Mutating a minibinder against BRISC and BRCA1-A complex member 2

The target is BRISC and BRCA1-A complex member 2: MSPEVALNRISPMLSPFISSVVRNGKVGLDATNCLRITDLKSGCTSLTPGPNCDRFKLHIPYAGETLKWDIIFNAQYPELPPDFIFGEDAEFLPDPSALQNLASWNPSNPECLLLVVKELVQQYHQFQCSRLRESSRLMFEYQTLLEEPQYGENMEIYAGKKNNWTGEFSARFLLKLPVDFSNIPTYLLKDVNEDPGEDVALLSVSFEDTEATQVYPKLYLSPRIEHALGGSSALHIPAFPGGGCLIDYVPQVCHLLTNKVQYVIQGYHKRREYIAAFLSHFGTGVVEYDAEGFTKLTLLLMWKDFCFLVHIDLPLFFPRDQPTLTFQSVYHFTNSGQLYSQAQKNYPYSPRWDGNEMAKRAKAYFKTFVPQFQEAAFANGKL

Starting binder: SKYDPDDGLRKVAEILEALQRVREEDRAAHPGESDEVFYRKLLAGEYPSSRAIAEAEGIVRIDED

Computed backbone of the complex, before any changes:
Amino acid sequence: MSPEVALNRISPMLSPFISSVVRNGKVGLDATNCLRITDLKSGCTSLTPGPNCDRFKLHIPYAGETLKWDIIFNAQYPELPPDFIFGEDAEFLPDPSALQNLASWNPSNPECLLLVVKELVQQYHQFQCSRLRESSRLMFEYQTLLEEPQYGENMEIYAGKKNNWTGEFSARFLLKLPVDFSNIPTYLLKDVNEDPGEDVALLSVSFEDTEATQVYPKLYLSPRIEHALGGSSALHIPAFPGGGCLIDYVPQVCHLLTNKVQYVIQGYHKRREYIAAFLSHFGTGVVEYDAEGFTKLTLLLMWKDFCFLVHIDLPLFFPRDQPTLTFQSVYHFTNSGQLYSQAQKNYPYSPRWDGNEMAKRAKAYFKTFVPQFQEAAFANGKL
Amino acid sequence: SKYDPDDGLRKVAEILEALQRVREEDRAAHPGESDEVFYRKLLAGEYPSSRAIAEAEGIVRIDED
């Protein structure tokens, strides 16, 4: 449900509190999207037509789960703080006196609700961590992570007996990984969202029993980070090793991600080097290039008075991955009315060549291939 | 990022227009010759004005040196 649709149903006196939550409220480690509300209802019969909802279900991401808490205002007394019903989390009993923003509720502050929700989630985390006392093995995993400053304040725990026939105790650890994304080239991080949130990597590790016999890790990346690292393949991580522990496993995942980030940065600089070398070797023959990401280059060249284009597509993990060369005639057309073209993906190439060597080798290849290309264009295209 | 493929297409269109002018001049001088004959003469270098047009557009030659 969009924030505009939800807010149109809320009592105007309560709208500022809910607006802060649904437009700006990002809570916990998985803060990709603002919090959302559902099941909007009115607590009393309104005598006045119009928006009068004053209670709803708040959806809060936590440790790979979605907490669903009922928030209950009274539109007739909008200065009063709301009540909370925790639903399936009924065992969670927060201490209201330790909730500073609830104890000193300020109805003039539109952020009051969001601040209380943040305090509740913090207490909920403490509640969930206390449940690990059911397993000395899982408590060990928690304690060893907690002792490391980089992990201790960057994890969420969801623990309890499974709702299945065995009733086995399980726990999920969600960790925000200390991986630096700040040097990723900006063109890869473009987003149409006004506030994309923090760029994060989250590692979820699910222990399906108290003996750690079935342990399932899963990596989550902010959508723009996943895109920047090559899409869904960026999510591949090693299996949790038998007999292993989180304090050894987590750094391995961090190192894997850090290496992927470095390969993307190196690819950007190598693509720039390639294009700079082609500008140097081909001069005015370079018609266009992608000046932002260096992902494309177009040459306009001539062999024996035959003019032709070469479109070069430079991949994300260049130079490991070979560029695609697309040769295009300026004379011959296909039946569809497009200029005849032919892509080449298998030409002499070494990822070890620097930009100048790649330019020299490309020129040599063009001399060898273009005679064949123009014959193919003449045979298969129309003047 | 402001890569604009339309700039490349515009340059190609200029080359095509220039070649059509050369082709029309050739047809006037050699009535009845096929487009294949014109094209083979072009590859053989029989149209120095075509080469001059390419140089004016900044097209780089790769078949020398």

All structures and binding changes here come from computer predictions, not from measurements.

1. What does p.Glu36Asp + p.Ile62Glu do to the starting binder? The modelled interaction gets much weaker, so the start remains the running best. Originally, Glu36 in binder helix 2 touches target Phe378, while the binder's loop residue Ile62 nestles among target Leu301, Trp303, Phe308, Phe366 and Lys367. The mutant cannot be placed reliably. Putting a charge into that largely hydrophobic pocket is a likely cause, though neither mutation is tested alone.

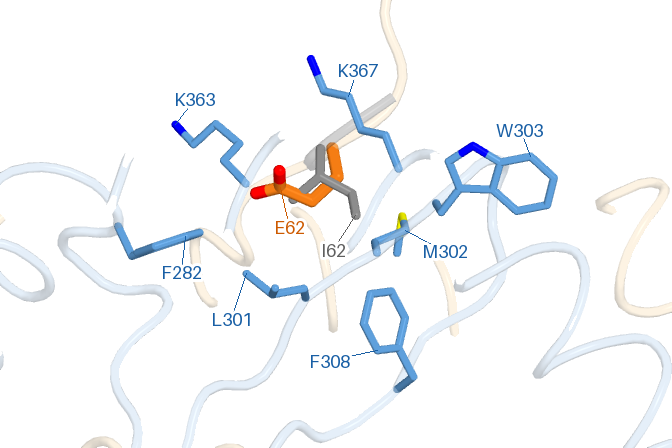
Binder p.Ile62Glu near target Leu301, Trp303 and Phe308, with the old side chain gray, the new one orange and target residues blue. Dashes in these pictures mark polar contacts in a single prediction; the text counts only contacts that most of the models share.

2. How does p.Glu36Gln + p.Arg40Gln + p.Asp63Tyr fare? The predicted interaction is far weaker, with no dependable binding geometry. In the running best, binder Glu36 meets target Phe378 and Arg40 has no steady partner. Loop residue Asp63 lies against target Trp303 and hydrogen-bonds to the backbone of Lys304. A bulky tyrosine may disrupt that arrangement, but the helix 2 mutations could also contribute.

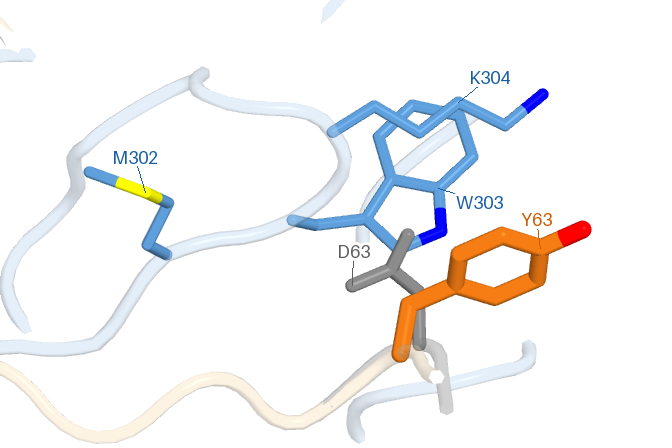
Binder p.Asp63Tyr beside target Met302, Trp303 and Lys304.

3. What follows from p.Leu16Thr + p.Arg51Pro? The modelled interaction weakens sharply, and the binder's position becomes uncertain. Threonine offers less hydrophobic surface where Leu16, in helix 1, meets target Val330. Proline cannot reproduce Arg51's salt bridge to target Asp305 and may distort helix 3. Either could explain the loss.

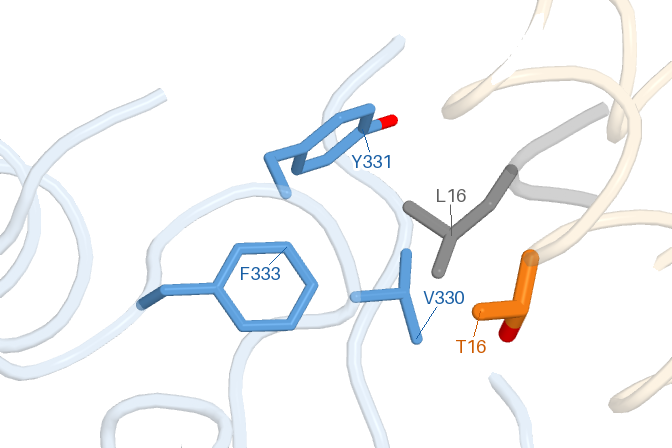
Binder p.Leu16Thr near target Val330, Tyr331 and Phe333.

4. Does p.Asp6Asn + p.Leu19Phe + p.Ile62Ala help or hurt? It makes the predicted interaction much weaker, and no convincing complex emerges. In helix 1 of the running best, Asp6 has no steady contact and Leu19 rests on target Tyr331. Phenylalanine might crowd that spot, while alanine probably underfills the target pocket around Ile62.

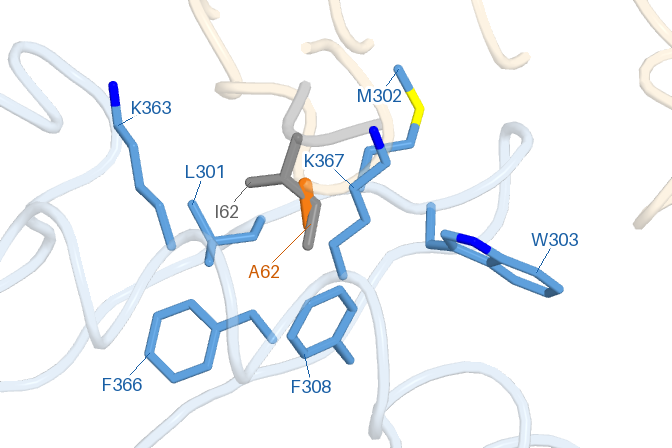
Binder p.Ile62Ala among target Leu301, Trp303, Phe308 and Phe366.

5. What is the effect of p.Val60Met + p.Arg61Ile? The modelled interaction gets weaker. In the binder's last loop, Met60 trades valine's contact with target Gly285 for Phe282, keeping Leu301 and the backbone hydrogen bond with Met302. Ile61 touches target Met302 as arginine does. Farther away, binder Tyr39 loses its contact with target His332 and its hydrogen bond to Gln374. The local contacts do not clearly explain the decline.

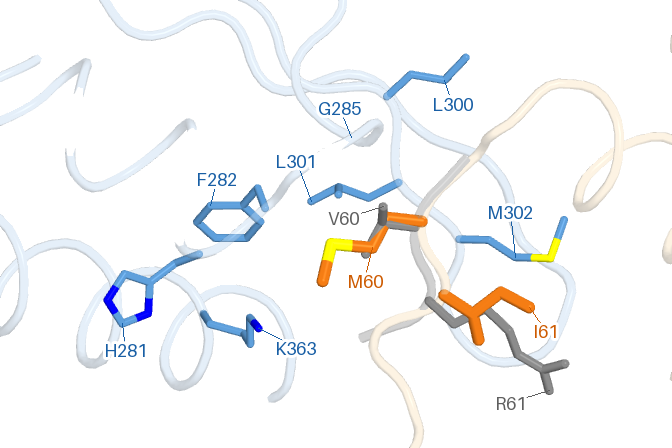
Binder p.Val60Met + p.Arg61Ile near target Phe282, Leu301 and Met302.

6. What happens with p.Lys11Met + p.Arg61Glu? The computed interaction is much weaker, with no trustworthy placement. Lys11 in helix 1 has no steady contact to lose, whereas Arg61 lies on target Met302. Glutamate there might be repelled by nearby target Asp305, although this is only an inference.

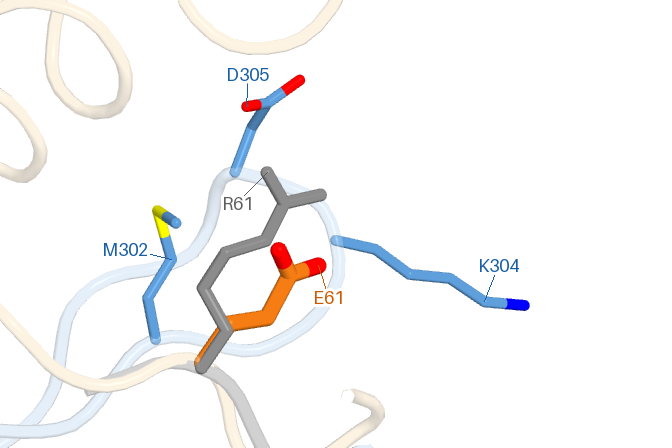
Binder p.Arg61Glu beside target Met302, Lys304 and Asp305.

7. How does p.Leu43His + p.Arg61Lys compare with the running best, still the starting binder? Its modelled interaction is far weaker, and its binding mode is unresolved. Leu43 in helix 2 leans on target Phe306, a nonpolar partner that may suit polar histidine poorly. Lysine preserves the charge beside target Met302, but cannot be ruled out as a contributor.

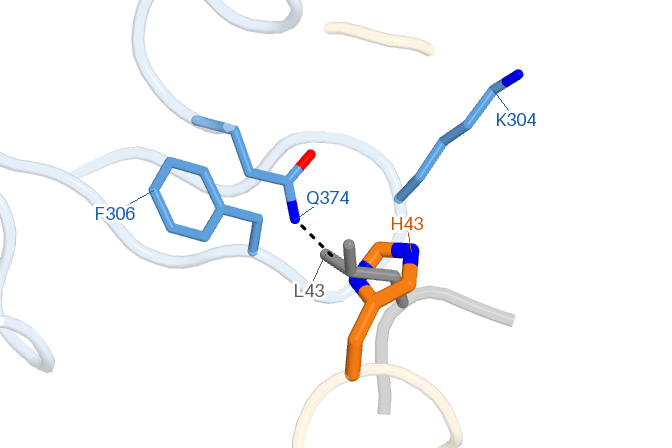
Binder p.Leu43His near target Lys304, Phe306 and Gln374.

8. What does p.Gly8Arg + p.Leu43Phe do? The modelled interaction gets much stronger, and this design becomes the running best. Gly8 in helix 1 only grazes target Val287, whereas Arg8 reaches Val287 and Leu309 and forms a salt bridge with Glu288. Phe43 keeps leucine's contact with target Phe306 and adds Tyr331, His332, Gln374 and Phe378, plus a backbone hydrogen bond with Asp305. Binder Tyr39 gives up target His332 and Gln374 and gains Tyr331. Both charge pairing and a ring within an aromatic cluster plausibly help, but their shares cannot be separated.

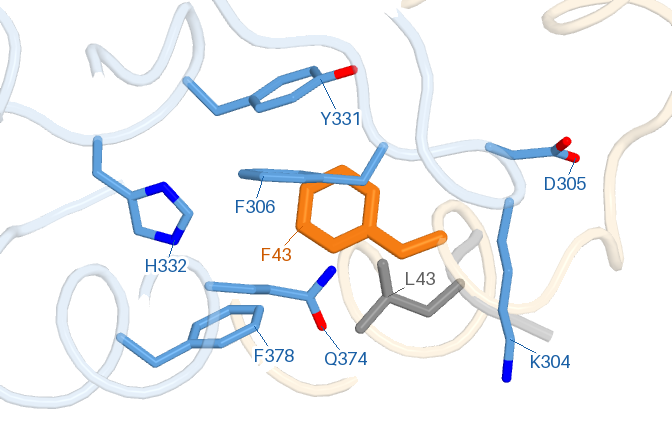
Binder p.Leu43Phe among target Phe306, Tyr331, His332 and Phe378.

9. Where does p.Asp4Gly + p.Phe43Tyr lead? To a much weaker predicted interaction. Binder loop position 4 only brushes target Val287 and Glu288 either way. Tyr43 gains a hydrogen bond to target His332, but loses phenylalanine's packing with Tyr331 and Phe378 and the backbone bond with Asp305. Binder Tyr39 also loses target Phe378. The added hydroxyl may unseat the ring, and glycine may loosen the loop.

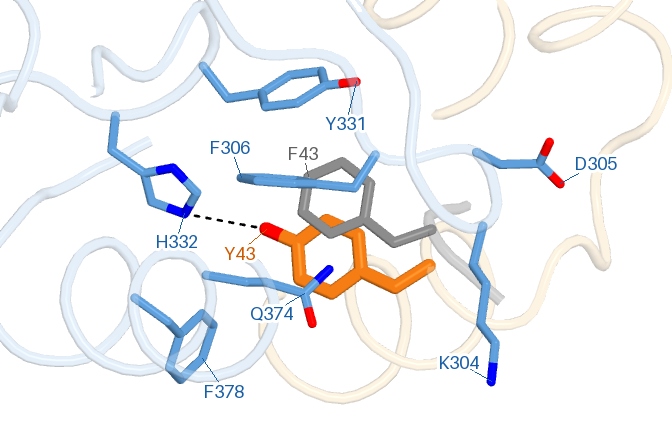
Binder p.Phe43Tyr near target Phe306, His332 and Gln374.

10. What comes of p.Arg8Tyr + p.Asp35Trp + p.Phe43Tyr? The modelled interaction weakens greatly. Tyr8 still touches target Glu288 but cannot form arginine's salt bridge. In helix 2, Trp35 barely reaches target Leu383, which the smaller Asp35 contacts, and Tyr43 again loses target Tyr331 and Phe378. That repetition casts suspicion on the hydroxyl without isolating it.

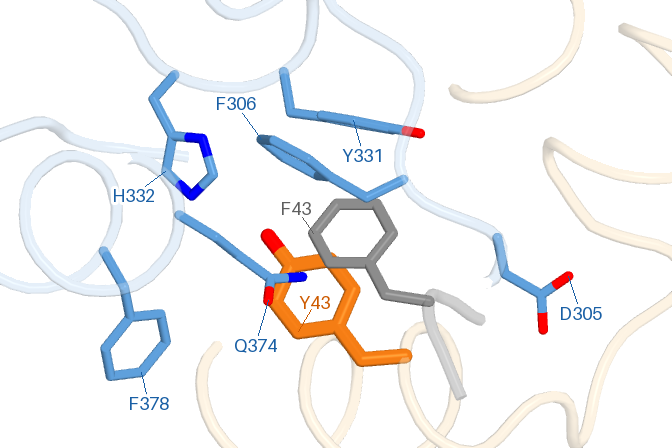
Binder p.Phe43Tyr with target Phe306, Tyr331 and Phe378.

11. Is p.Ser1Trp + p.Arg8Asn + p.Val60Asn a gain or a loss? A loss: the predicted interaction gets weaker. At the binder's tip, Trp1 replaces serine's glancing contacts with packing against target Tyr289, Asp290 and Lys296. Asn60 keeps target Leu301 and Met302 as partners, drops Gly285 and hydrogen-bonds to the Phe282 backbone. Asn8, however, retains only a contact with target Glu288, without the salt bridge, which may outweigh those additions.

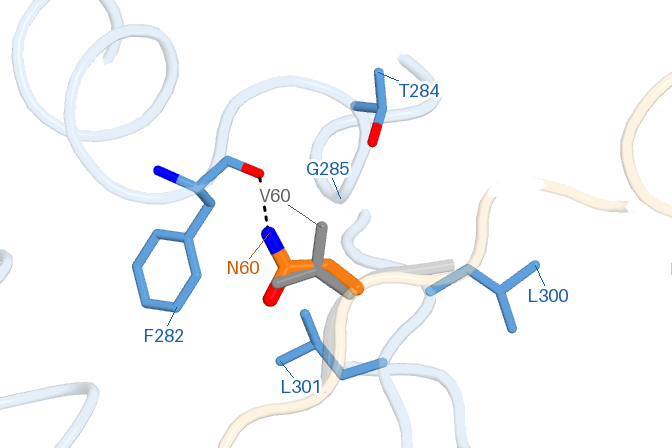
Binder p.Val60Asn near target Phe282, Gly285 and Leu301.

12. How does the running best respond to p.Tyr39Arg + p.Ala54Tyr? Its modelled interaction becomes much weaker. Arg39 in helix 2 keeps target Phe378 but loses Tyr331 and Leu383. In helix 3, Tyr54 reaches beyond alanine's partner, target Met302, to hydrogen-bond with Tyr331 and the backbones of Asp305 and Cys307. The binder shifts, and Arg8 loses its salt bridge and its contact with target Leu309. The new bonds apparently fail to repay the disruption.

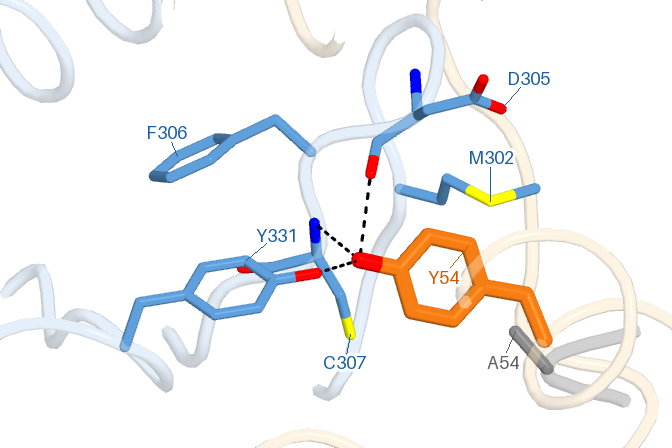
Binder p.Ala54Tyr near target Met302, Asp305, Cys307 and Tyr331.

13. What about p.Pro5Val + p.Arg40Pro + p.Leu42Val? A far weaker computed interaction results. Val5 in helix 1 meets target Glu288 more fully than proline, and position 42 stays marginal. Pro40 gives up arginine's salt bridge to target Glu375 and its contact with Phe378, and may kink helix 2. Binder Arg8 also loses its salt bridge, probably adding to the cost.

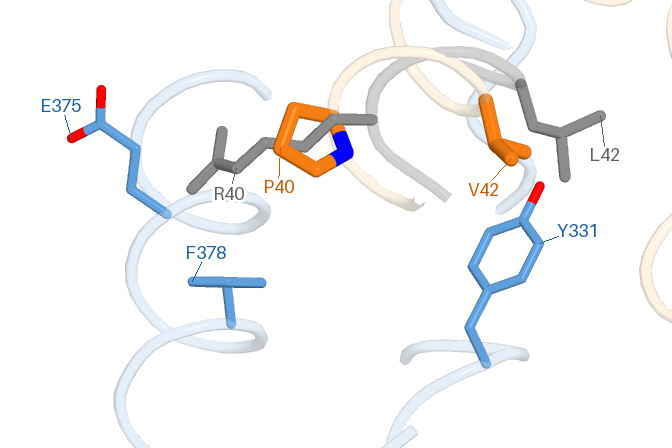
Binder p.Arg40Pro + p.Leu42Val near target Tyr331, Glu375 and Phe378.

14. What results from p.Asp4Ser + p.Asp7Asn + p.Arg61Ile? The modelled interaction gets stronger, and all three mutations are kept. Ser4 remains peripheral, while Asn7 in helix 1 hydrogen-bonds to the backbone of target Val287, where aspartate has no steady contact. Ile61 keeps target Met302 but loses Lys304. Elsewhere, binder Tyr3, Pro5 and Arg8 gain target Leu279, Glu288 and Thr298, respectively, although Phe43 loses its backbone bond. The new hydrogen bond and reduced negative charge near target Glu288 may help. Ile61 also appears in design 5, so its own effect is unclear.

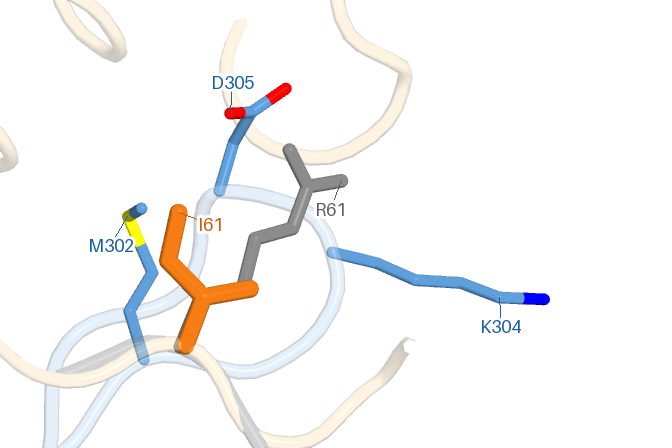
Binder p.Arg61Ile beside target Met302, Lys304 and Asp305.

The best design overall is design 14, carrying p.Asp4Ser + p.Asp7Asn + p.Gly8Arg + p.Leu43Phe + p.Arg61Ile. Its interface is confidently predicted, and its modelled interaction is much stronger than the starting binder's.

Final binder: SKYSPDNRLRKVAEILEALQRVREEDRAAHPGESDEVFYRKLFAGEYPSSRAIAEAEGIVIIDED

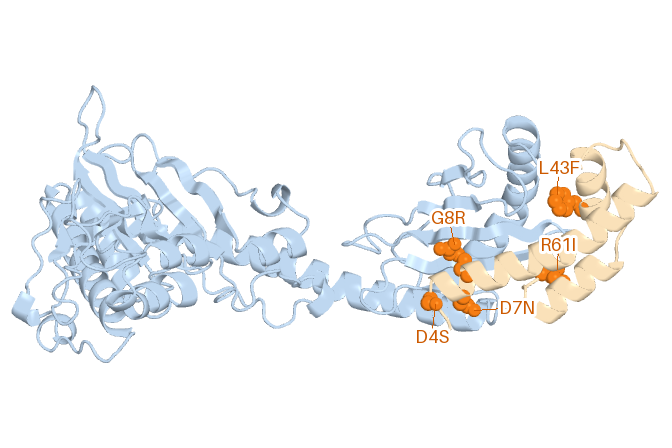
The whole final complex, with the target pale blue, the binder pale orange and side chains that differ from the start as orange spheres.

Against this target, the predictions favor three binder regions, though every design changes several positions at once. Helix 1 does best with a long, positive Arg8 facing target Glu288 and a neutral Asn7 near Val287. Helix 2 does best with aromatic Phe43 and Tyr39 against target Tyr331 and Phe378, and Arg40 paired with target Glu375. In the last loop, the predictions favor hydrophobic Val60 and Ile62, both backbone-bonded to target Met302, with Ile62 filling the neighboring pocket. They disfavor designs with a small or charged residue at binder position 62, histidine or tyrosine at 43, or proline in place of the salt-bridging Arg40 or Arg51, as well as new contacts that come at the expense of these anchors.